Student: What is the target?

Tutor: A cupin domain-containing protein from Actinomycetes, possibly just one domain of it. The site spans strands and neighbouring loops, mixing leucines and prolines with glutamates.

Student: Here is the target sequence: MDASDGRRTAVYRIEAQPGEPRLSEAHMPRTAEHLMIGAGRALAGPAGEPVELGPGDYLTHPGDAPHVFQALEPGTSAVIVMEHR

And the starting binder, a nanobody: QVQLQESGGGLVQPGGSLRLSCAASGDLISLLIVGWYRQAPGHQRELVAVKGSRRLTHYTESVKGRFTISRDNARKMVYLQMNSLKPEDTAVYYCNAVITYRGGGEDRFGVYWGQGTQVTVSS

Tutor: Numbering runs sequentially along each chain, without an antibody scheme. Every structure and binding outcome here is a computed prediction, not a measurement. Each mutant is made from, and compared with, the best design so far, which we call the parent.

Student: Is the V98T, G110P mutant predicted to bind worse than the parent?

Tutor: Yes, far worse. In CDR3, V98 rests against target P21, while G110 only grazes target L23. The mutant has no reliable pose. Threonine adds polarity at a nonpolar contact and proline restricts the backbone, so either could be responsible.

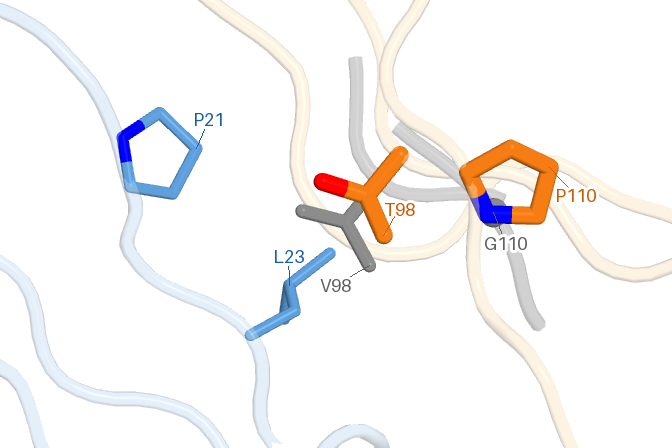
V98T and G110P near target P21 and L23, with old side chains gray, new ones orange and target residues blue. The close-ups each come from a single predicted structure, whose polar contacts are dashed; some don't hold up in repeat predictions, and the text doesn't count them.

Student: What's the predicted outcome of I33V with H58Y?

Tutor: A reduction in binding. I33, in CDR1, touches target L43, P50 and V68, but the shorter valine reaches only L43. In CDR2, tyrosine keeps the packing of H58 against target L72 but loses its hydrogen bond to that residue's backbone. Both losses may matter.

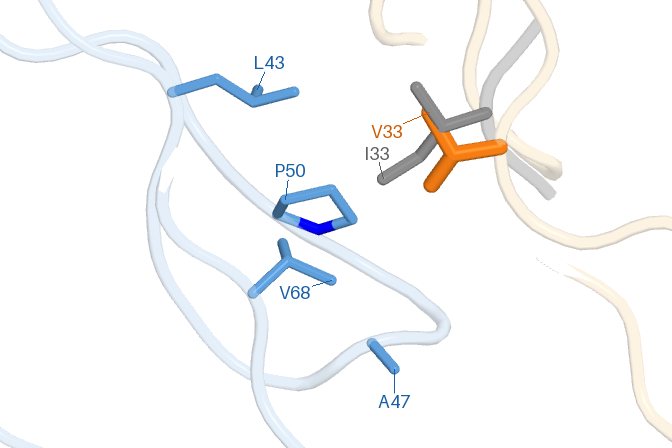
I33V beside target L43, A47, P50 and V68.

Student: What's the computed verdict on H58Q with F109V?

Tutor: Unfavorable: much weaker binding, with no trustworthy pose. The parent's F109, in CDR3, lies against target L23, A47 and P66. Valine is probably too small to span them, though glutamine may also disturb the contact with target L72.

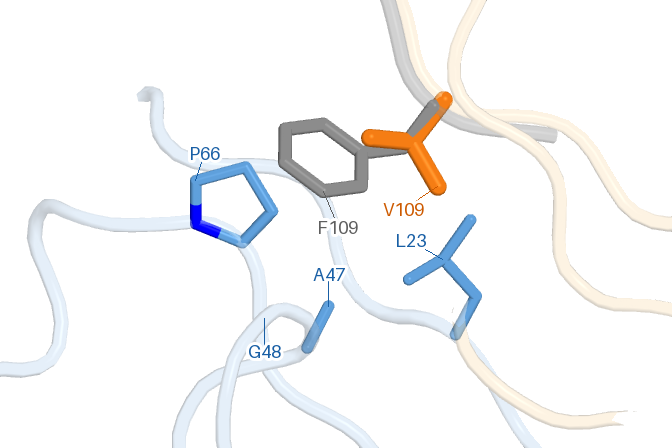
F109V, laid onto the parent's pose, with target L23, A47, G48 and P66.

Student: Is V98A with G110L expected to bind worse?

Tutor: Yes, worse. Alanine touches target L23 instead of P21, leucine makes only the same glancing contact as glycine, and binder F109 loses its hold on L23. The CDR3 packing seems to shift unhelpfully.

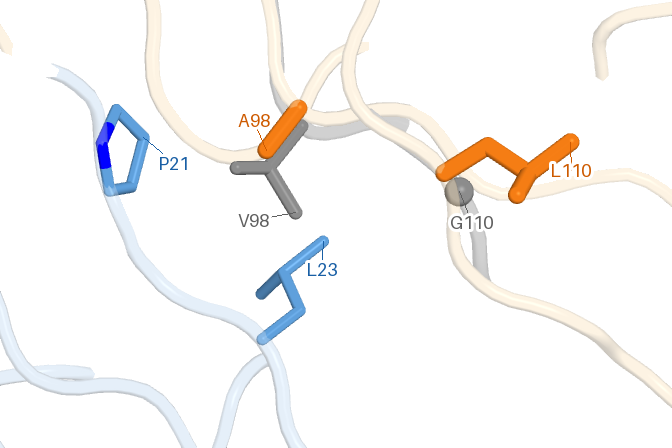
V98A and G110L near target P21 and L23.

Student: What's the modelled outcome of L56F with T57I?

Tutor: No meaningful shift. In CDR2, L56 meets target L43 and E52, and phenylalanine also reaches target L72. T57 brushes target E52, whereas isoleucine has no consistent partner. The extra contact brings no clear gain in this pairing, so the parent stays.

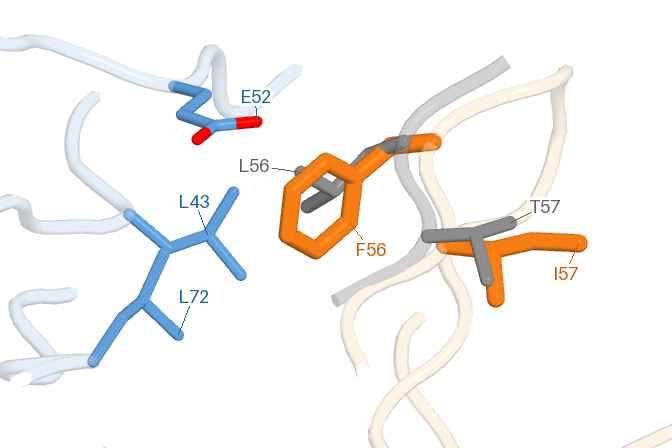
L56F and T57I with target L43, E52 and L72.

Student: What's the predicted verdict on R54G with H58L?

Tutor: Strongly unfavorable, and the pose becomes uncertain. R54, in CDR2, only skims target E49, but removing it takes positive charge from near an acidic loop. Leucine also lacks the side-chain hydrogen bonding that H58 offers target L72. The two effects can't be separated.

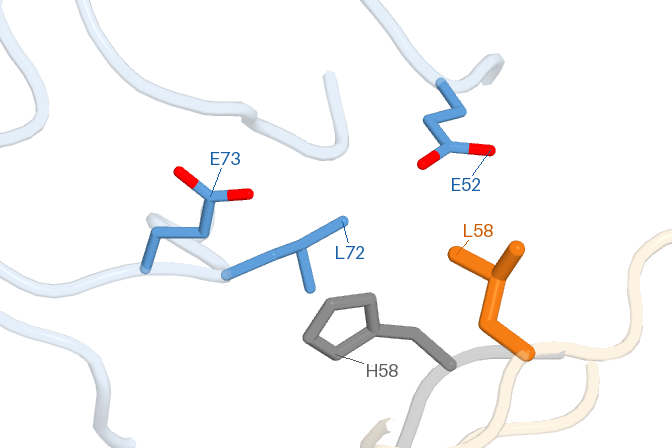
H58L beside target E52, L72 and E73.

Student: Is N96R with F109L predicted to be worse?

Tutor: Yes, by a wide margin, and no dependable pose emerges. Leucine remains hydrophobic but lacks the flat ring that covers target L23, A47 and P66. Meanwhile, a long, charged arginine might crowd the CDR3 position where N96 just grazes target P21.

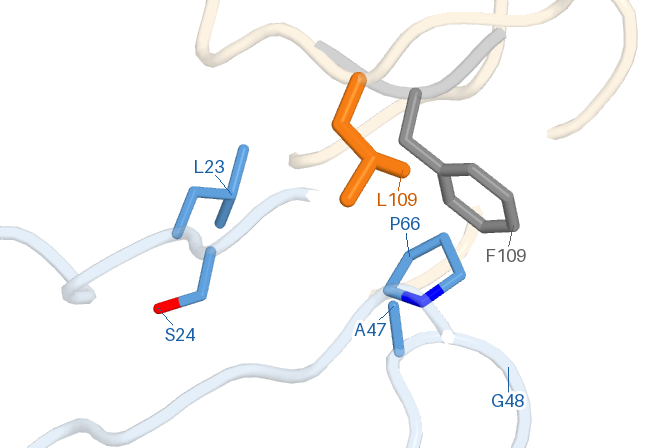
F109L with target L23, S24, A47, G48 and P66.

Student: What's the expected outcome of L56S with N96F?

Tutor: A large reduction, again without a settled pose. Serine removes most of the nonpolar surface that L56 presents to target L43, and phenylalanine adds bulk near target P21. Either could upset the fit.

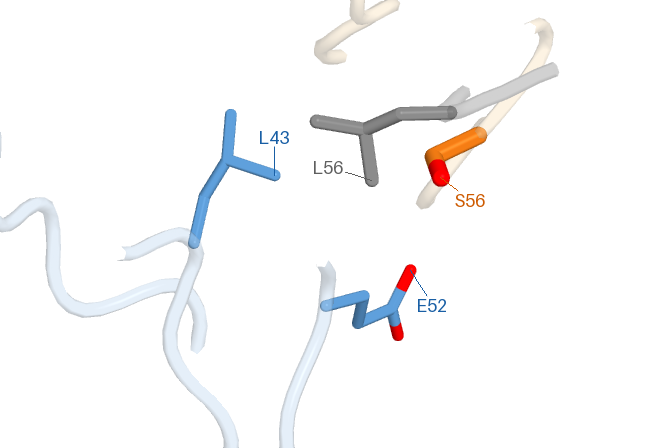
L56S beside target L43 and E52.

Student: What's the computed verdict on G52T with L56F?

Tutor: Favorable: stronger binding. Binder G52, in CDR2, has no steady partner, but threonine reaches target L43. F56 covers target L43, E52 and L72. Binder I33 also gains target P21, although framework W113 loses its hydrogen bond to target E20. Since L56F made little difference alongside T57I, threonine may help, alone or together with the ring. Both changes enter the new parent.

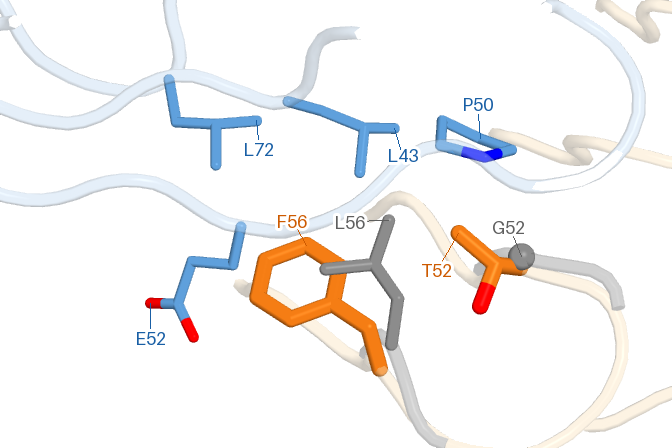
G52T and L56F with target L43, P50, E52 and L72.

Student: Is F109H with G110L modelled as binding worse?

Tutor: Yes, far worse. The binder adopts a different pose, with H109 against target H34 and Y58 and L110 making no lasting contact. A smaller, more polar ring may suit the original nonpolar patch poorly, but G110L could contribute too.

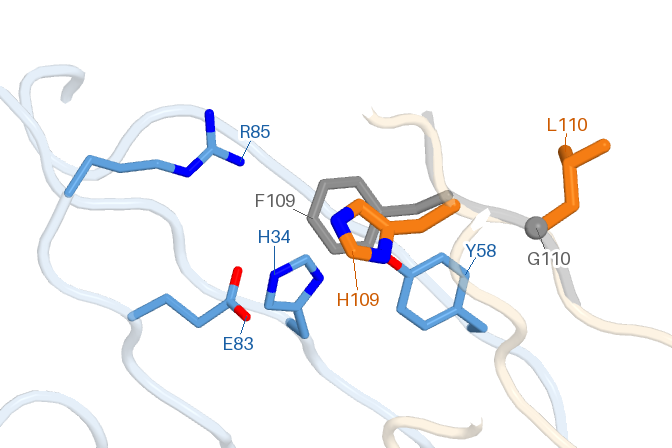
F109H and G110L, with the parent laid onto the new pose, near target H34, Y58, E83 and R85.

Student: What's the predicted outcome of F56K with V98H?

Tutor: Weaker binding. Lysine loses all the packing of F56, and histidine trades target P21 for V68. Binder Y37 and W113 shift from target E20 onto P21, which binder I33 no longer touches. Lost nonpolar cover and this rearrangement are both plausible causes.

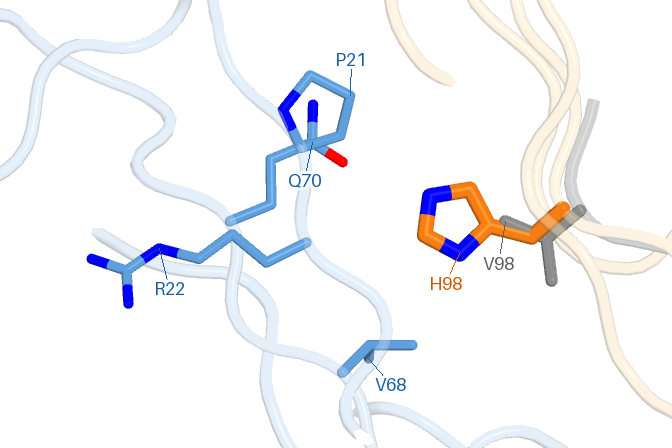
V98H with target P21, R22, V68 and Q70.

Student: What's the modelled verdict on S53R with F109Y?

Tutor: Favorable: tighter binding. S53, in CDR2, has no stable contact, whereas arginine forms a salt bridge with target E49 and a hydrogen bond to the backbone of target G48. Tyrosine preserves the ring's contacts with target L23, A47 and P66. The new polar contacts are the likelier explanation, though neither change appears alone. Both are carried into the new parent.

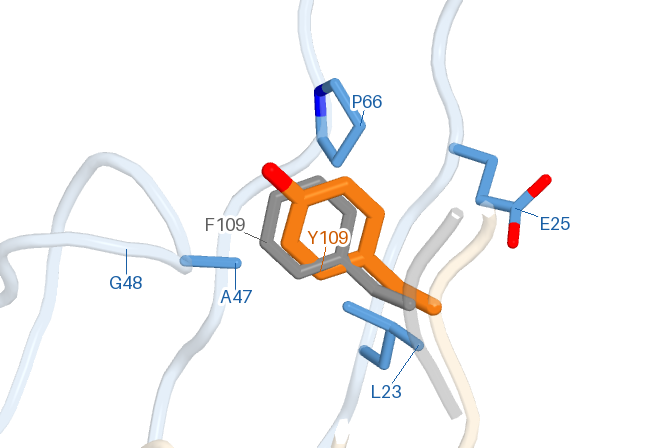
F109Y with target L23, E25, A47, G48 and P66.

Student: Is R53L with F56K expected to be worse than that parent?

Tutor: Yes, worse. Leucine gives up the bonds to target G48 and E49. Lysine hardly touches target E52 and abandons L43 and L72, so a nearby glutamate apparently isn't enough to make a positive charge useful.

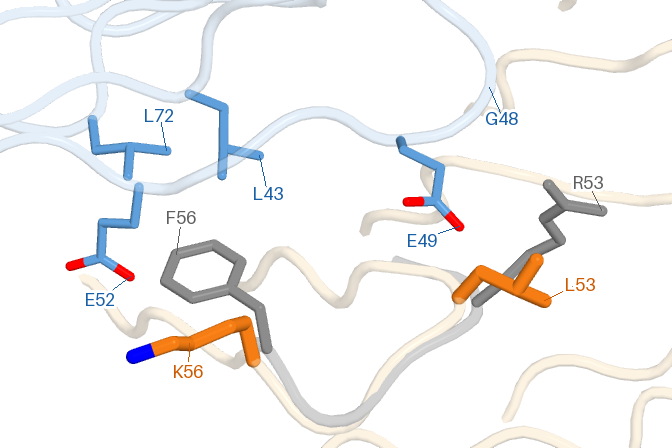
R53L and F56K with target L43, G48, E49, E52 and L72.

Student: What's the computed outcome of L32N with T57V?

Tutor: No meaningful shift. In this parent, L32 of CDR1 only brushes target A47 and G48, as does asparagine. Neither residue at 57 holds a contact. Binder Y109 gains target G48 without evident benefit, and the parent stands.

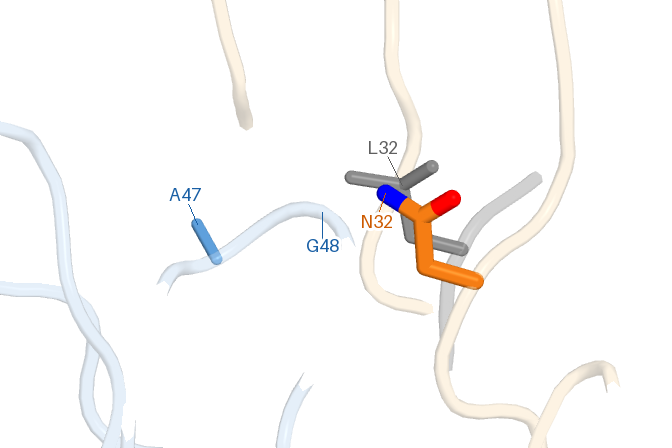
L32N beside target A47 and G48.

Student: What's the predicted verdict on I33K with F56L?

Tutor: Unfavorable: far weaker binding, with no convincing pose. I33 sits among target P21, L43, P50 and V68, where burying a charge should be costly. Leucine at 56 held a pose in the starting design, so lysine is the stronger suspect, though it isn't isolated.

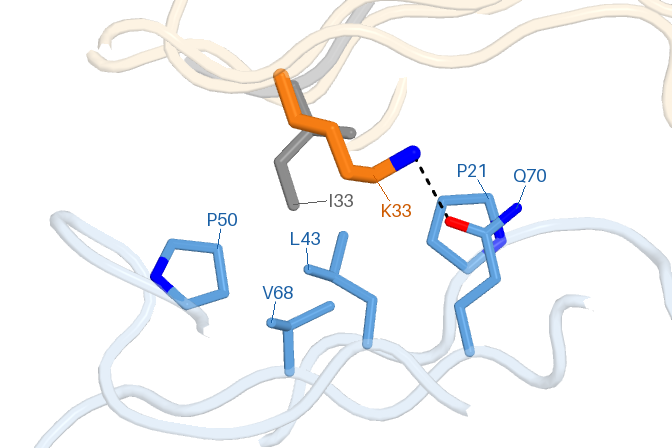
I33K among target P21, L43, P50, V68 and Q70.

Student: Is L32N with R54I predicted to bind worse?

Tutor: No, they're comparable. The parent's R54 now forms a salt bridge with target E49; isoleucine instead packs there and makes a backbone hydrogen bond. N32 rests on target G48, which loses its bond to binder R53. Binder V50 gains target L43, and binder T52 gains target P50 and a hydrogen bond to E49. These trades seem to balance, and the parent is kept.

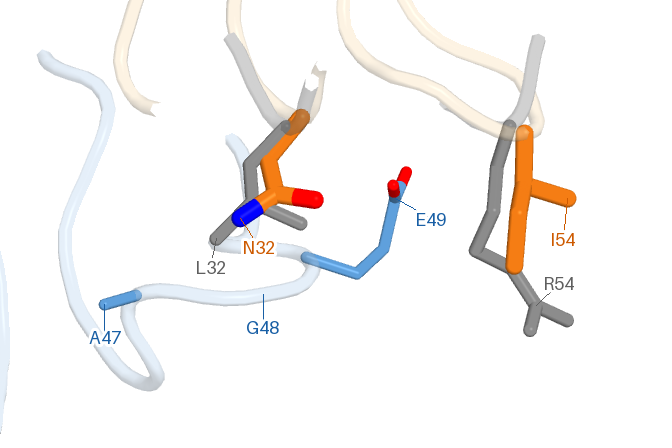
L32N and R54I with target A47, G48 and E49.

Student: What's the expected outcome of Y109G with G110D?

Tutor: A large reduction. Without the ring, position 109 leaves target A47 and P66 and scarcely touches L23, which aspartate also only grazes. Binder V111 loses L23 as well, and closer packing of binder L32 on target A47 and G48 doesn't compensate. The emptied patch probably matters, and added negative charge may too.

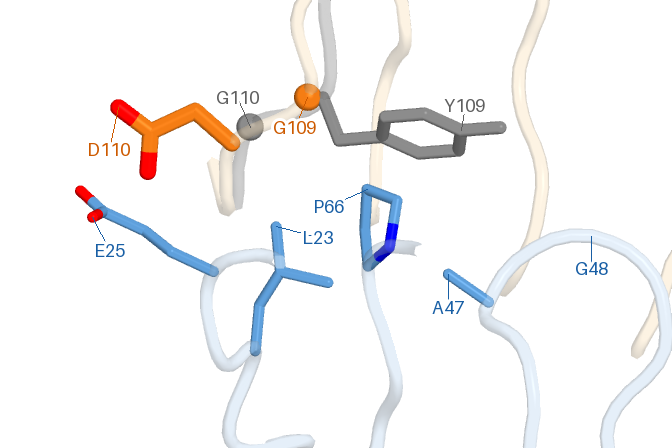
Y109G and G110D with target L23, E25, A47, G48 and P66.

Student: What's the modelled verdict on V98I with G110M?

Tutor: Unfavorable: weaker binding. Isoleucine still meets target P21, and methionine, like glycine, only skims target L23. Binder I33 loses P21, but the contacts otherwise explain little.

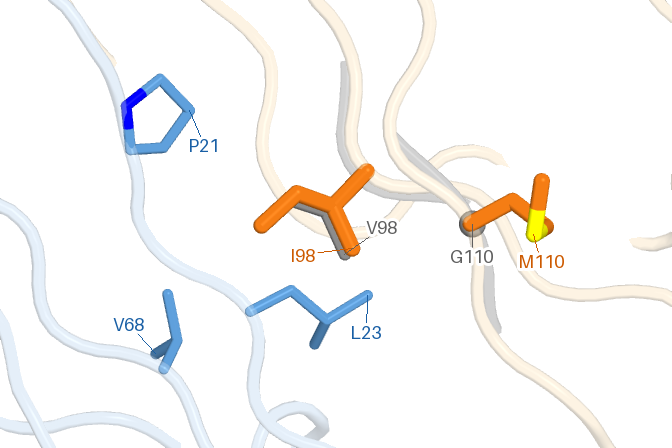
V98I and G110M near target P21, L23 and V68.

Student: Is F56L with H58Y computed to bind worse?

Tutor: Yes, worse. Leucine keeps target L43 and E52 but exchanges L72 for V51, and binder I33 loses target P21. Here tyrosine retains both the packing and the backbone hydrogen bond at target L72, so that bond alone doesn't ensure a good result. Reduced nonpolar cover may be the cause.

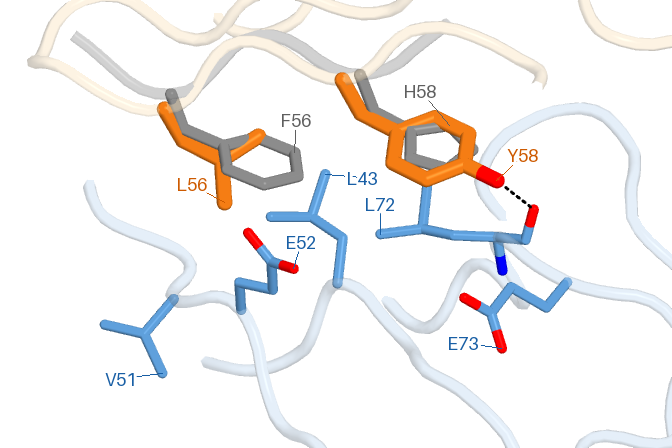
F56L and H58Y with target L43, V51, E52, L72 and E73.

Student: Which design is best overall?

Tutor: The one carrying G52T, S53R, L56F and F109Y. It is predicted to bind far better than the start, with a confidently modelled interface.

Its sequence is: QVQLQESGGGLVQPGGSLRLSCAASGDLISLLIVGWYRQAPGHQRELVAVKTRRRFTHYTESVKGRFTISRDNARKMVYLQMNSLKPEDTAVYYCNAVITYRGGGEDRYGVYWGQGTQVTVSS

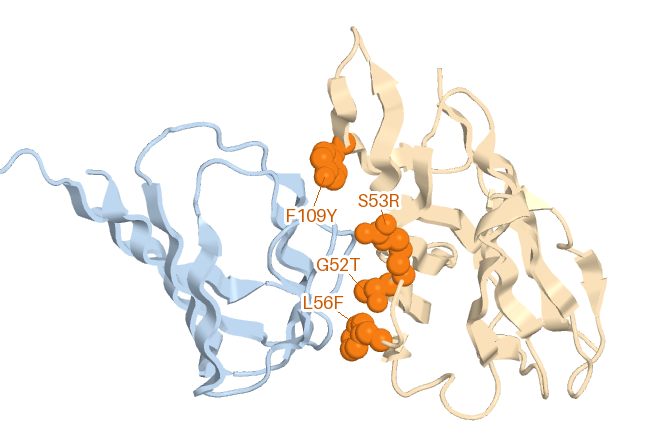
The final complex, with the target pale blue, the binder pale orange and side chains that differ from the start as orange spheres.

Student: What does this target want from a binder?

Tutor: The predictions favor broad nonpolar contact edged by polar bonds, though paired changes leave individual contributions uncertain. The core is binder I33 against target P21, L43, P50 and V68; T52 and an aromatic F56 over target L43; and phenylalanine or tyrosine at 109 across target L23, A47 and P66. Binder V98 and V111 add packing on target P21 and L23.

Around that core, they favor arginine at 53 facing target G48 and E49, and histidine at 58 bonding to the backbone of target L72. The binder's framework Y37, L47 and W113, never varied here, cover target P18 to E20, Q70 and L72. Binder positions 32 and 57 look tolerant, and 54 can take isoleucine in place of arginine.

They disfavor lysine at 33 or 56, shrinking the side chains at 33, 56 or 109, and replacing H58, N96, V98 or G110 with any of the residues tried.